Editing a nanobody against a ribonuclease P protein

The surface covered by this nanobody lay on the protein component of ribonuclease P from Chloroflexota. It combined a small hydrophobic patch, formed by a proline and a tryptophan, with nearby acidic side chains and loops that exposed their backbone.

Target sequence: MSPIRIKKENRLRKTKEFSLVYSKGDSWVNELLVLKAMPNGIQGVTRFGFSVGKRAGNAVVRNTIKRRTREAVRHIPIVDGWDLVFIAKSRANKAKYNQLLSSVHNLLEKASLLNTGTTSQE

Starting nanobody: QVQLVESGGGLVQPGGSLRLSCAASGFTDNIRFVAWFRQAPGKEREGVSWLYLRNGIETYVDSVKDRFTISRHNANNTVYLQMNMLKPEDTAIYYCAAIEKGKLSYYAENVSYWGQGTQVTVSS

The two are predicted to dock like this:
Amino acid sequence: MSPIRIKKENRLRKTKEFSLVYSKGDSWVNELLVLKAMPNGIQGVTRFGFSVGKRAGNAVVRNTIKRRTREAVRHIPIVDGWDLVFIAKSRANKAKYNQLLSSVHNLLEKASLLNTGTTSQE
Amino acid sequence: QVQLVESGGGLVQPGGSLRLSCAASGFTDNIRFVAWFRQAPGKEREGVSWLYLRNGIETYVDSVKDRFTISRHNANNTVYLQMNMLKPEDTAIYYCAAIEKGKLSYYAENVSYWGQGTQVTVSS
């Protein structure tokens, strides 16, 4: 399993981009995270945004949760052509990394956004 | 069983309009997109427009943006491609396509089901 490298072009940056995912995207939820996702029309590109609820802690705590969530996403193969926002719930500040990784994988599986391979003939 | 039947192709002059229809049947919850692809003579089959069935988000390649519109009539499960301001380079066989969940949605090799195609010719 090759980790996905999240480059600058693979990041949601603008308030408008986040707002569009929030208003038009679908949602999936578990105990640690919310995933919001929509198709973006950009061939070969999936973009990622990370947000943390204010009740999760101060800025240092929230930035730590963002970094850990981003790191977990890098280890999961995801289909191209989507804009995704992962929103950490406050409980995520007490989760072990493996719990966070499982939570990310669970949401992507529920959303059917895991990359299942390159061809159907295998 | 998934079936896709295209209609509405034909001969049109540059600047003209056509409306393609795709009558879809046999869809399961596993179908994520209905899309239009096209294949010009001597070229690879390429994507044109995609409709996300869950909430109706439309996407388009840049070359057709603002000229083509994909839409769906929910009552009869028909997907349309309204093509305006047609150019000679839009000449191709147009295919309706269905794409299952978990596939890369923009690539022809990841299409799960194809229609038989309808010819569009833009010529003076």

All structures were modeled, so every effect on binding is a prediction rather than a measurement. Residues are numbered sequentially along each chain, not by an antibody convention.

At the start, binder Phe33 in CDR1 and Tyr52 in CDR2 covered target Pro39 and Trp82, while binder Arg54 formed a salt bridge with target Asp26. CDR3 lay across the target loops around Gly41, Asp80 and Thr116. Each mutant was made from, and compared with, the best design so far, called the baseline.

1. The L104N mutant was predicted to bind better and became the baseline. In CDR3, Leu104 had rested against target Val79 and Asp80. Asparagine kept those contacts and added a hydrogen bond to the backbone of Asp80. An amide probably suited this exposed loop because it could pair with polar atoms that leucine could only cover.

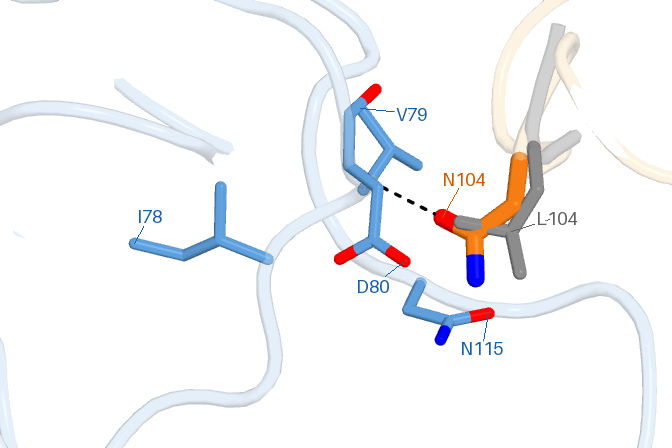
The L104N edit beside target Ile78, Val79, Asp80 and Asn115, with the old side chain in gray, the new one in orange and target residues in blue. Here and below, any dashes link polar atoms that lie close in one sampled model; the discussion ignores those that don't recur across predictions.

2. With R32Y, predicted binding was worse, and the edit was dropped. Arg32 in CDR1 had touched target Trp82 and Ser112 and hydrogen-bonded to the backbone of Ala111 and Ser112. Tyrosine retained only the contact with Ser112. A large, rigid ring may have fitted this helix end less easily than a flexible chain.

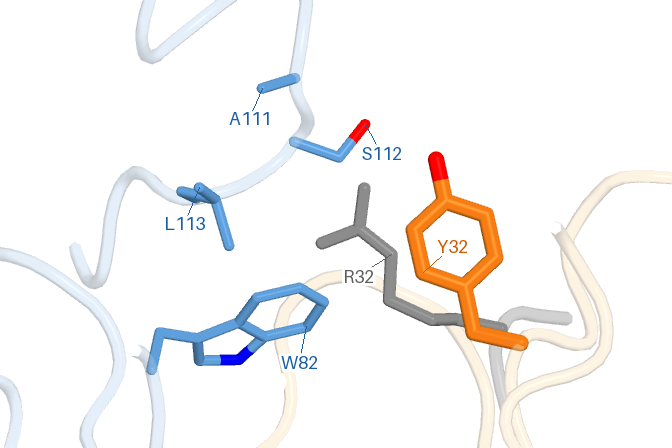
The R32Y edit near target Trp82, Ala111, Ser112 and Leu113.

3. Y52Q/Y106R was predicted to bind far worse and was discarded. Binder Tyr52 had covered target Pro39 and Trp82 and hydrogen-bonded to Asp26, while Tyr106 in CDR3 had leaned on target Gln43. The mutant could not be placed reliably on the target, so its contacts were unknown. Losing both rings plausibly removed important packing, but neither edit could be blamed alone.

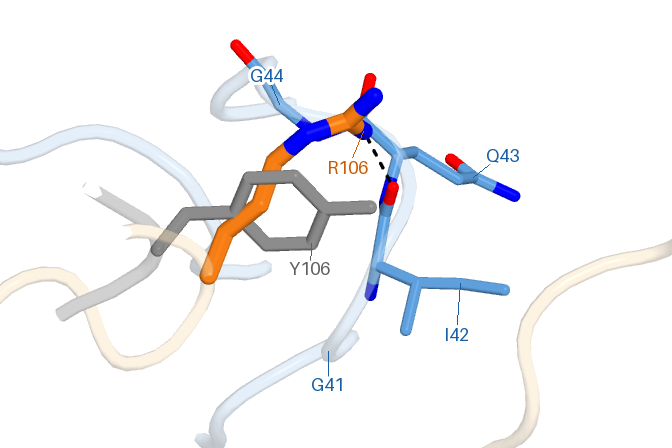
The Y106R edit with target Gly41, Ile42, Gln43 and Gly44.

4. Y52F gave a mutant expected to bind worse, so tyrosine stayed. Phenylalanine still covered target Pro39 and Trp82 but lacked the hydroxyl that had bonded to Asp26. Farther away, binder Asn104 lost its contact with target Val79 and its bond to the Asp80 backbone. The hydroxyl therefore seemed useful, perhaps partly by settling the binder's overall position.

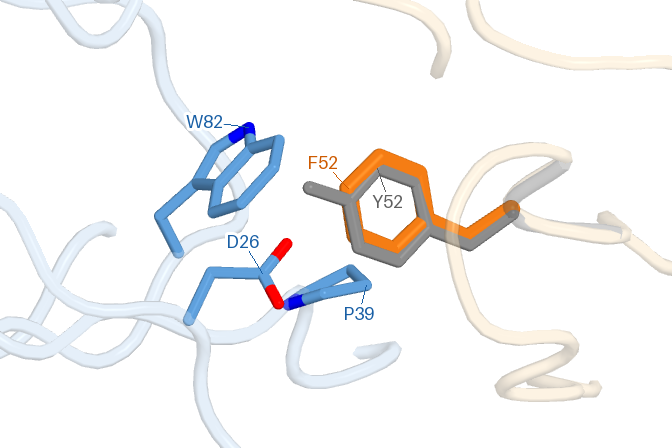
The Y52F edit among target Asp26, Pro39 and Trp82.

5. R32H left predicted binding about the same, and the baseline was retained. Histidine preserved arginine's contacts with target Trp82 and Ser112 but not its bonds to the target backbone. Binder Arg54 gained contact with target Trp28, while binder Asn104 lost touch with target Val79. Arginine's hydrogen bonds thus appeared dispensable, or at least easily offset.

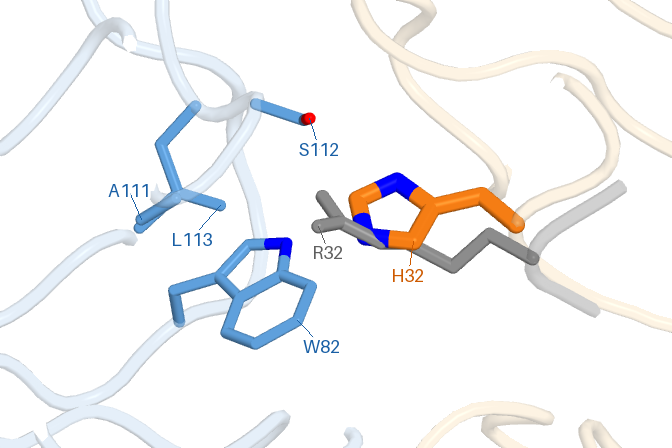
The R32H edit beside target Trp82, Ala111, Ser112 and Leu113.

6. R32Q/Y107S was predicted to bind better, and both edits were carried forward. Gln32 kept arginine's bond to the backbone of target Ser112 but gave up its other contacts. In CDR3, Tyr107 had bonded to target Asp80, whereas serine found no lasting partner. Meanwhile, binder Arg54, Ile57 and Thr59 gained contacts with target Trp28, Lys24 and Pro39, respectively. The smaller side chains may have let CDR2 sit closer, although their separate contributions were unknown.

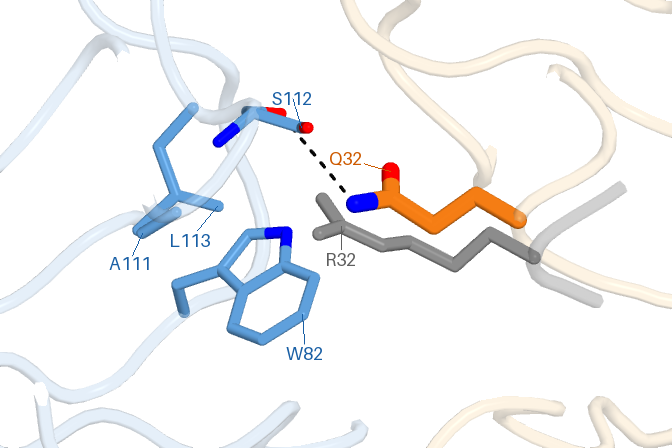
The R32Q edit with target Trp82, Ala111, Ser112 and Leu113.

7. For F33Y/S105G, computed binding was far worse, and neither edit was kept. Binder Phe33 had lain against target Pro39 and Trp82; tyrosine exchanged that packing for a hydrogen bond to Trp82. Ser105 in CDR3 had only grazed target Asp80, and glycine made no consistent contact. Binder Ile57 also parted from target Lys24, and binder Tyr106 lost its bond to target Gly41. A hydroxyl may have disturbed the hydrophobic patch, or glycine may have loosened CDR3.

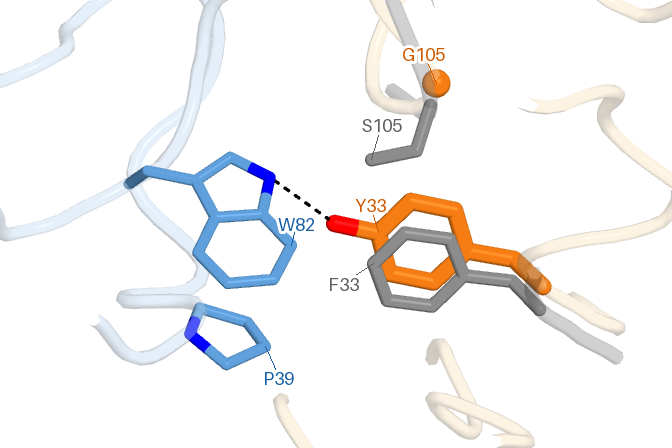
The F33Y/S105G edits with target Pro39 and Trp82.

8. Y52F/N55R was predicted to bind far worse, leaving the baseline in place. In this baseline, Tyr52 covered target Pro39 and Trp82 without bonding to Asp26, and phenylalanine did likewise. Arg55 in CDR2 kept asparagine's bond to the backbone of target Lys24 and added a salt bridge to Asp26. Binder Gln32 gained contact with target Trp82, while binder Arg54 lost target Trp28. These contacts did not explain so large a decline, though the adjacent arginines may have competed for one aspartate.

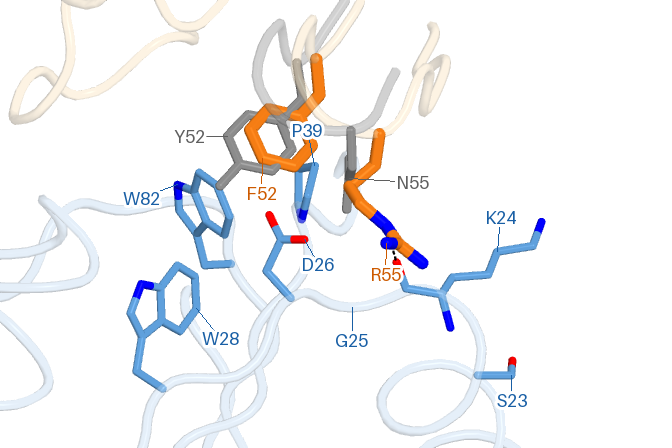
The Y52F/N55R edits near target Lys24, Asp26, Trp28, Pro39 and Trp82.

9. Q32Y made predicted binding worse and was set aside. In place of glutamine's bond to target Ser112, tyrosine touched Trp82 and Ser112 and bonded to the Ala111 backbone. Binder Tyr106 also gained a bond to target Gly81. However, binder Arg54 lost its packing against target Asp26 and Trp28, and binder Thr59 left target Pro39. Accommodating the ring apparently came at the expense of CDR2.

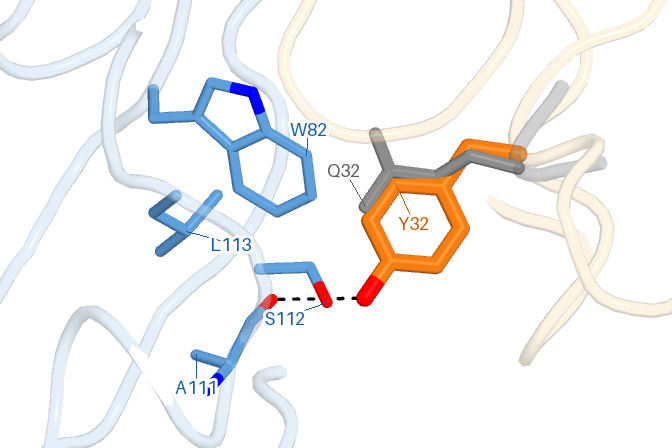
The Q32Y edit near target Trp82, Ala111, Ser112 and Leu113.

10. The Q32W/R54H mutant was expected to bind far worse and was rejected. Binder Trp32 lay against target Trp82 and Ser112 without glutamine's backbone bond. Binder His54 offered target Asp26 a hydrogen bond instead of a salt bridge and no longer reached Trp28. Binder Thr59 also lost target Pro39, and binder Gly102 lost its bonds to target Thr116. Added bulk and lost charge could both have contributed.

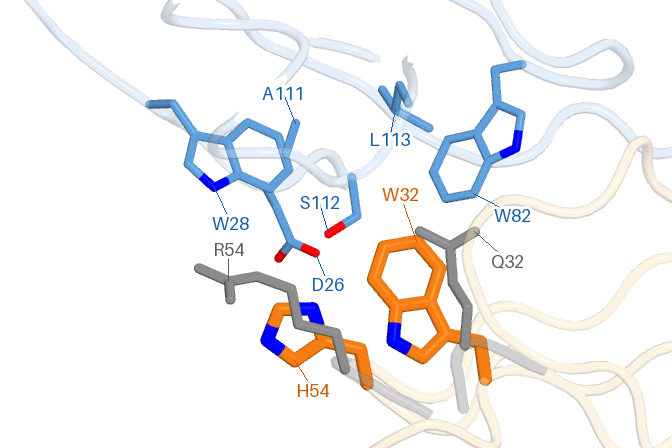
The Q32W/R54H edits with target Asp26, Trp28, Trp82 and Ser112.

11. N104S/N110S was predicted to bind worse, so both asparagines remained. Binder Asn104 had touched target Asp80 and bonded to its backbone and to Asn115. The shorter serine made only a hydrogen bond to Asp80. Binder position 110, also in CDR3, had no persistent target contact in either form. New bonds from binder Ser105 to target Trp82 and from binder Tyr106 to target Gly81 did not compensate. Reduced reach at 104 was a plausible cause, but was not isolated.

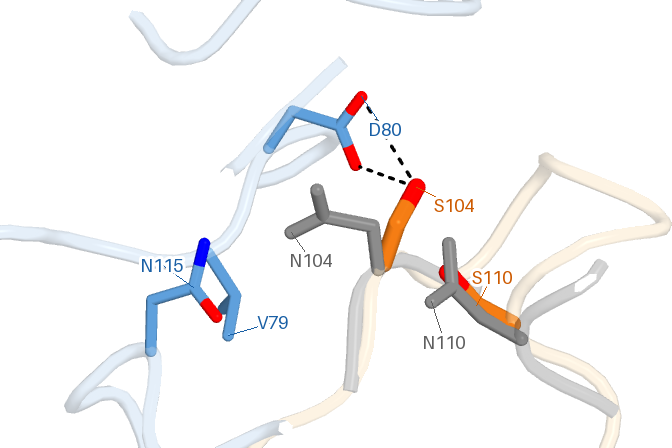
The N104S/N110S edits with target Val79, Asp80 and Asn115.

12. With V34M/G102N, the nanobody was predicted to bind better, and this mutant became the baseline. Gly102 in CDR3 had bonded to target Thr116 through its backbone alone. Asparagine instead paired its backbone with that of target Ser112, bonded to the backbone of Leu113 and Leu114, and nestled against Ser112, Leu114 and Thr116. Its amide probably satisfied exposed peptide groups along this loop. Neither valine nor methionine at CDR1 position 34 steadily engaged the target, although an indirect effect remained possible.

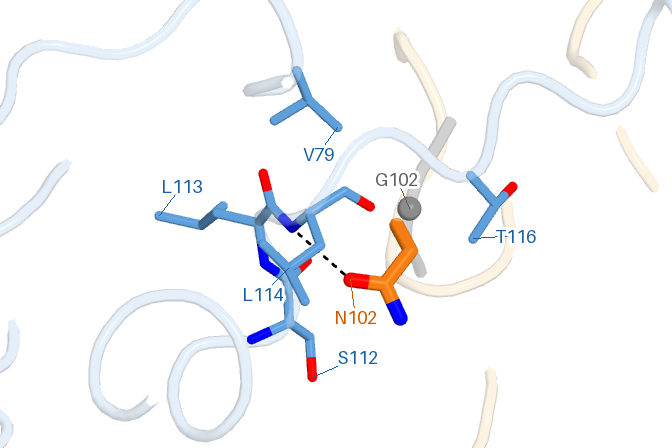
The G102N edit beside target Val79, Ser112, Leu113, Leu114 and Thr116.

13. N102W was predicted to bind far worse and was not adopted. Tryptophan abandoned asparagine's network along the target loop, lying against target Val79 and Trp82 and bonding to the Asp80 backbone. Binder Tyr106 gained a bond to target Asn40, but binder Tyr52 and Lys103 lost their bonds to target Asp26 and Thr116, and binder Lys101 left target Ser112. The indole was probably too large for the space asparagine had occupied.

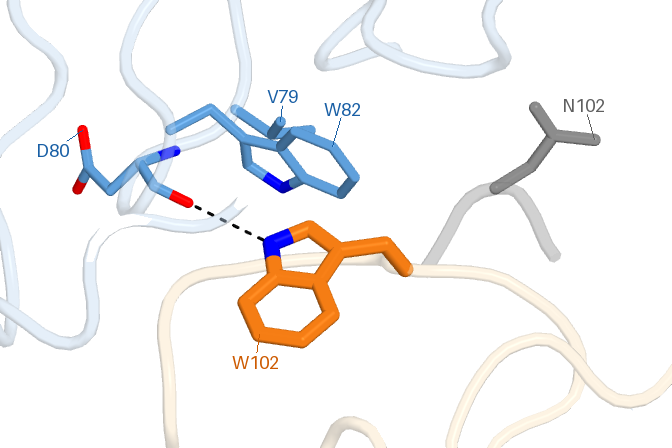
The N102W edit near target Val79, Asp80 and Trp82, with the old binder superimposed on the new pose.

14. After F33L, modeled binding was worse, so phenylalanine was retained. Leucine still touched target Pro39 and Trp82, and binder Gln32, Trp50 and Thr59 even gained contacts with target Trp82, Gly41 and Asn40, respectively. The contacts alone did not account for the result. A flat aromatic face may have matched the proline and tryptophan rings better than a branched chain.

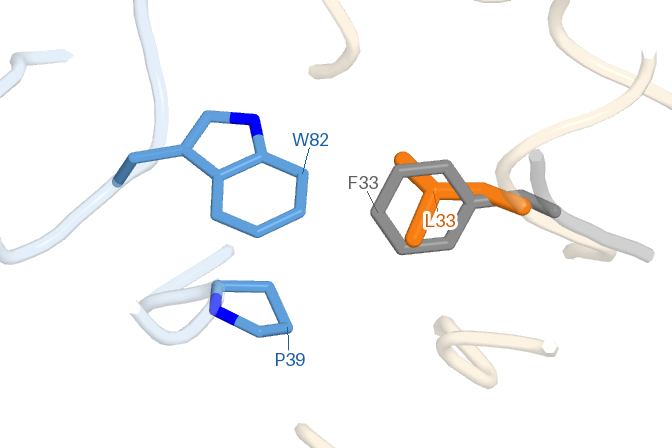
The F33L edit against target Pro39 and Trp82.

15. The N102G mutant was predicted to bind worse, and the baseline stood. Glycine recovered its backbone bonds to target Thr116 but lost asparagine's contacts with Ser112, Leu113 and Leu114. Because binder Met34 remained, this reversal isolated position 102 and showed that asparagine itself contributed to the predicted gain.

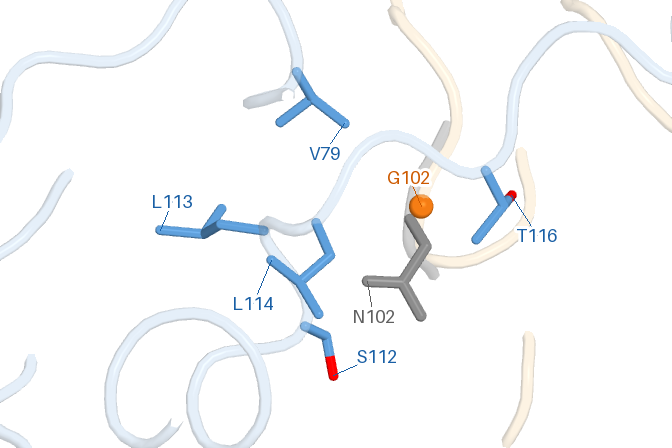
The N102G edit beside target Val79, Ser112, Leu113, Leu114 and Thr116.

The best design was mutant 12, which carried R32Q/V34M/G102N/L104N/Y107S. It was predicted to bind far better than the starting nanobody, and its interface was modeled with confidence.

Final nanobody: QVQLVESGGGLVQPGGSLRLSCAASGFTDNIQFMAWFRQAPGKEREGVSWLYLRNGIETYVDSVKDRFTISRHNANNTVYLQMNMLKPEDTAIYYCAAIEKNKNSYSAENVSYWGQGTQVTVSS

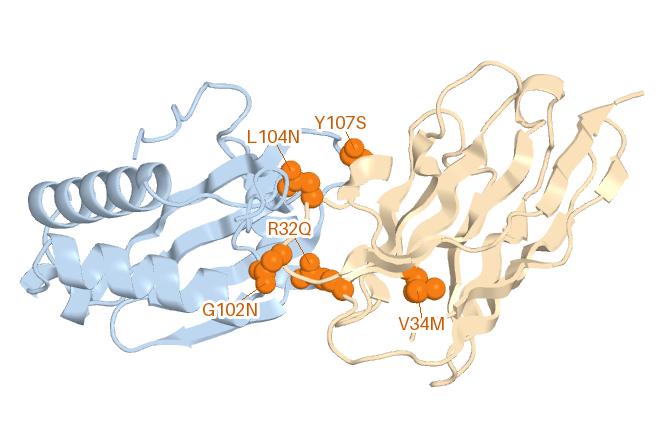
The whole final complex, with the target in pale blue, the binder in pale orange and side chains that differ from the start as orange spheres.

Against this target, the predictions favored an aromatic center with polar edges. Binder Phe33 and Tyr52 covered target Pro39 and Trp82, with a plain ring preferred at 33 and a hydroxyl-bearing ring at 52. Binder Arg54 supplied a positive charge for target Asp26, and binder Tyr106 lay along the target's Gly41 loop, though neither was edited alone. Asparagines at binder positions 102 and 104 suited the exposed target backbone around Leu113 and Asp80. At binder position 32, glutamine, arginine and histidine were all accommodated.

The predictions disfavored tyrosine at binder position 32, leucine at 33, phenylalanine at 52, and either tryptophan or glycine at 102. Paired edits also cast doubt on tryptophan at 32, tyrosine at 33, histidine at 54, arginine at 55 and serine at 104. New local contacts were no guarantee of better predicted binding, especially when established ones were lost elsewhere.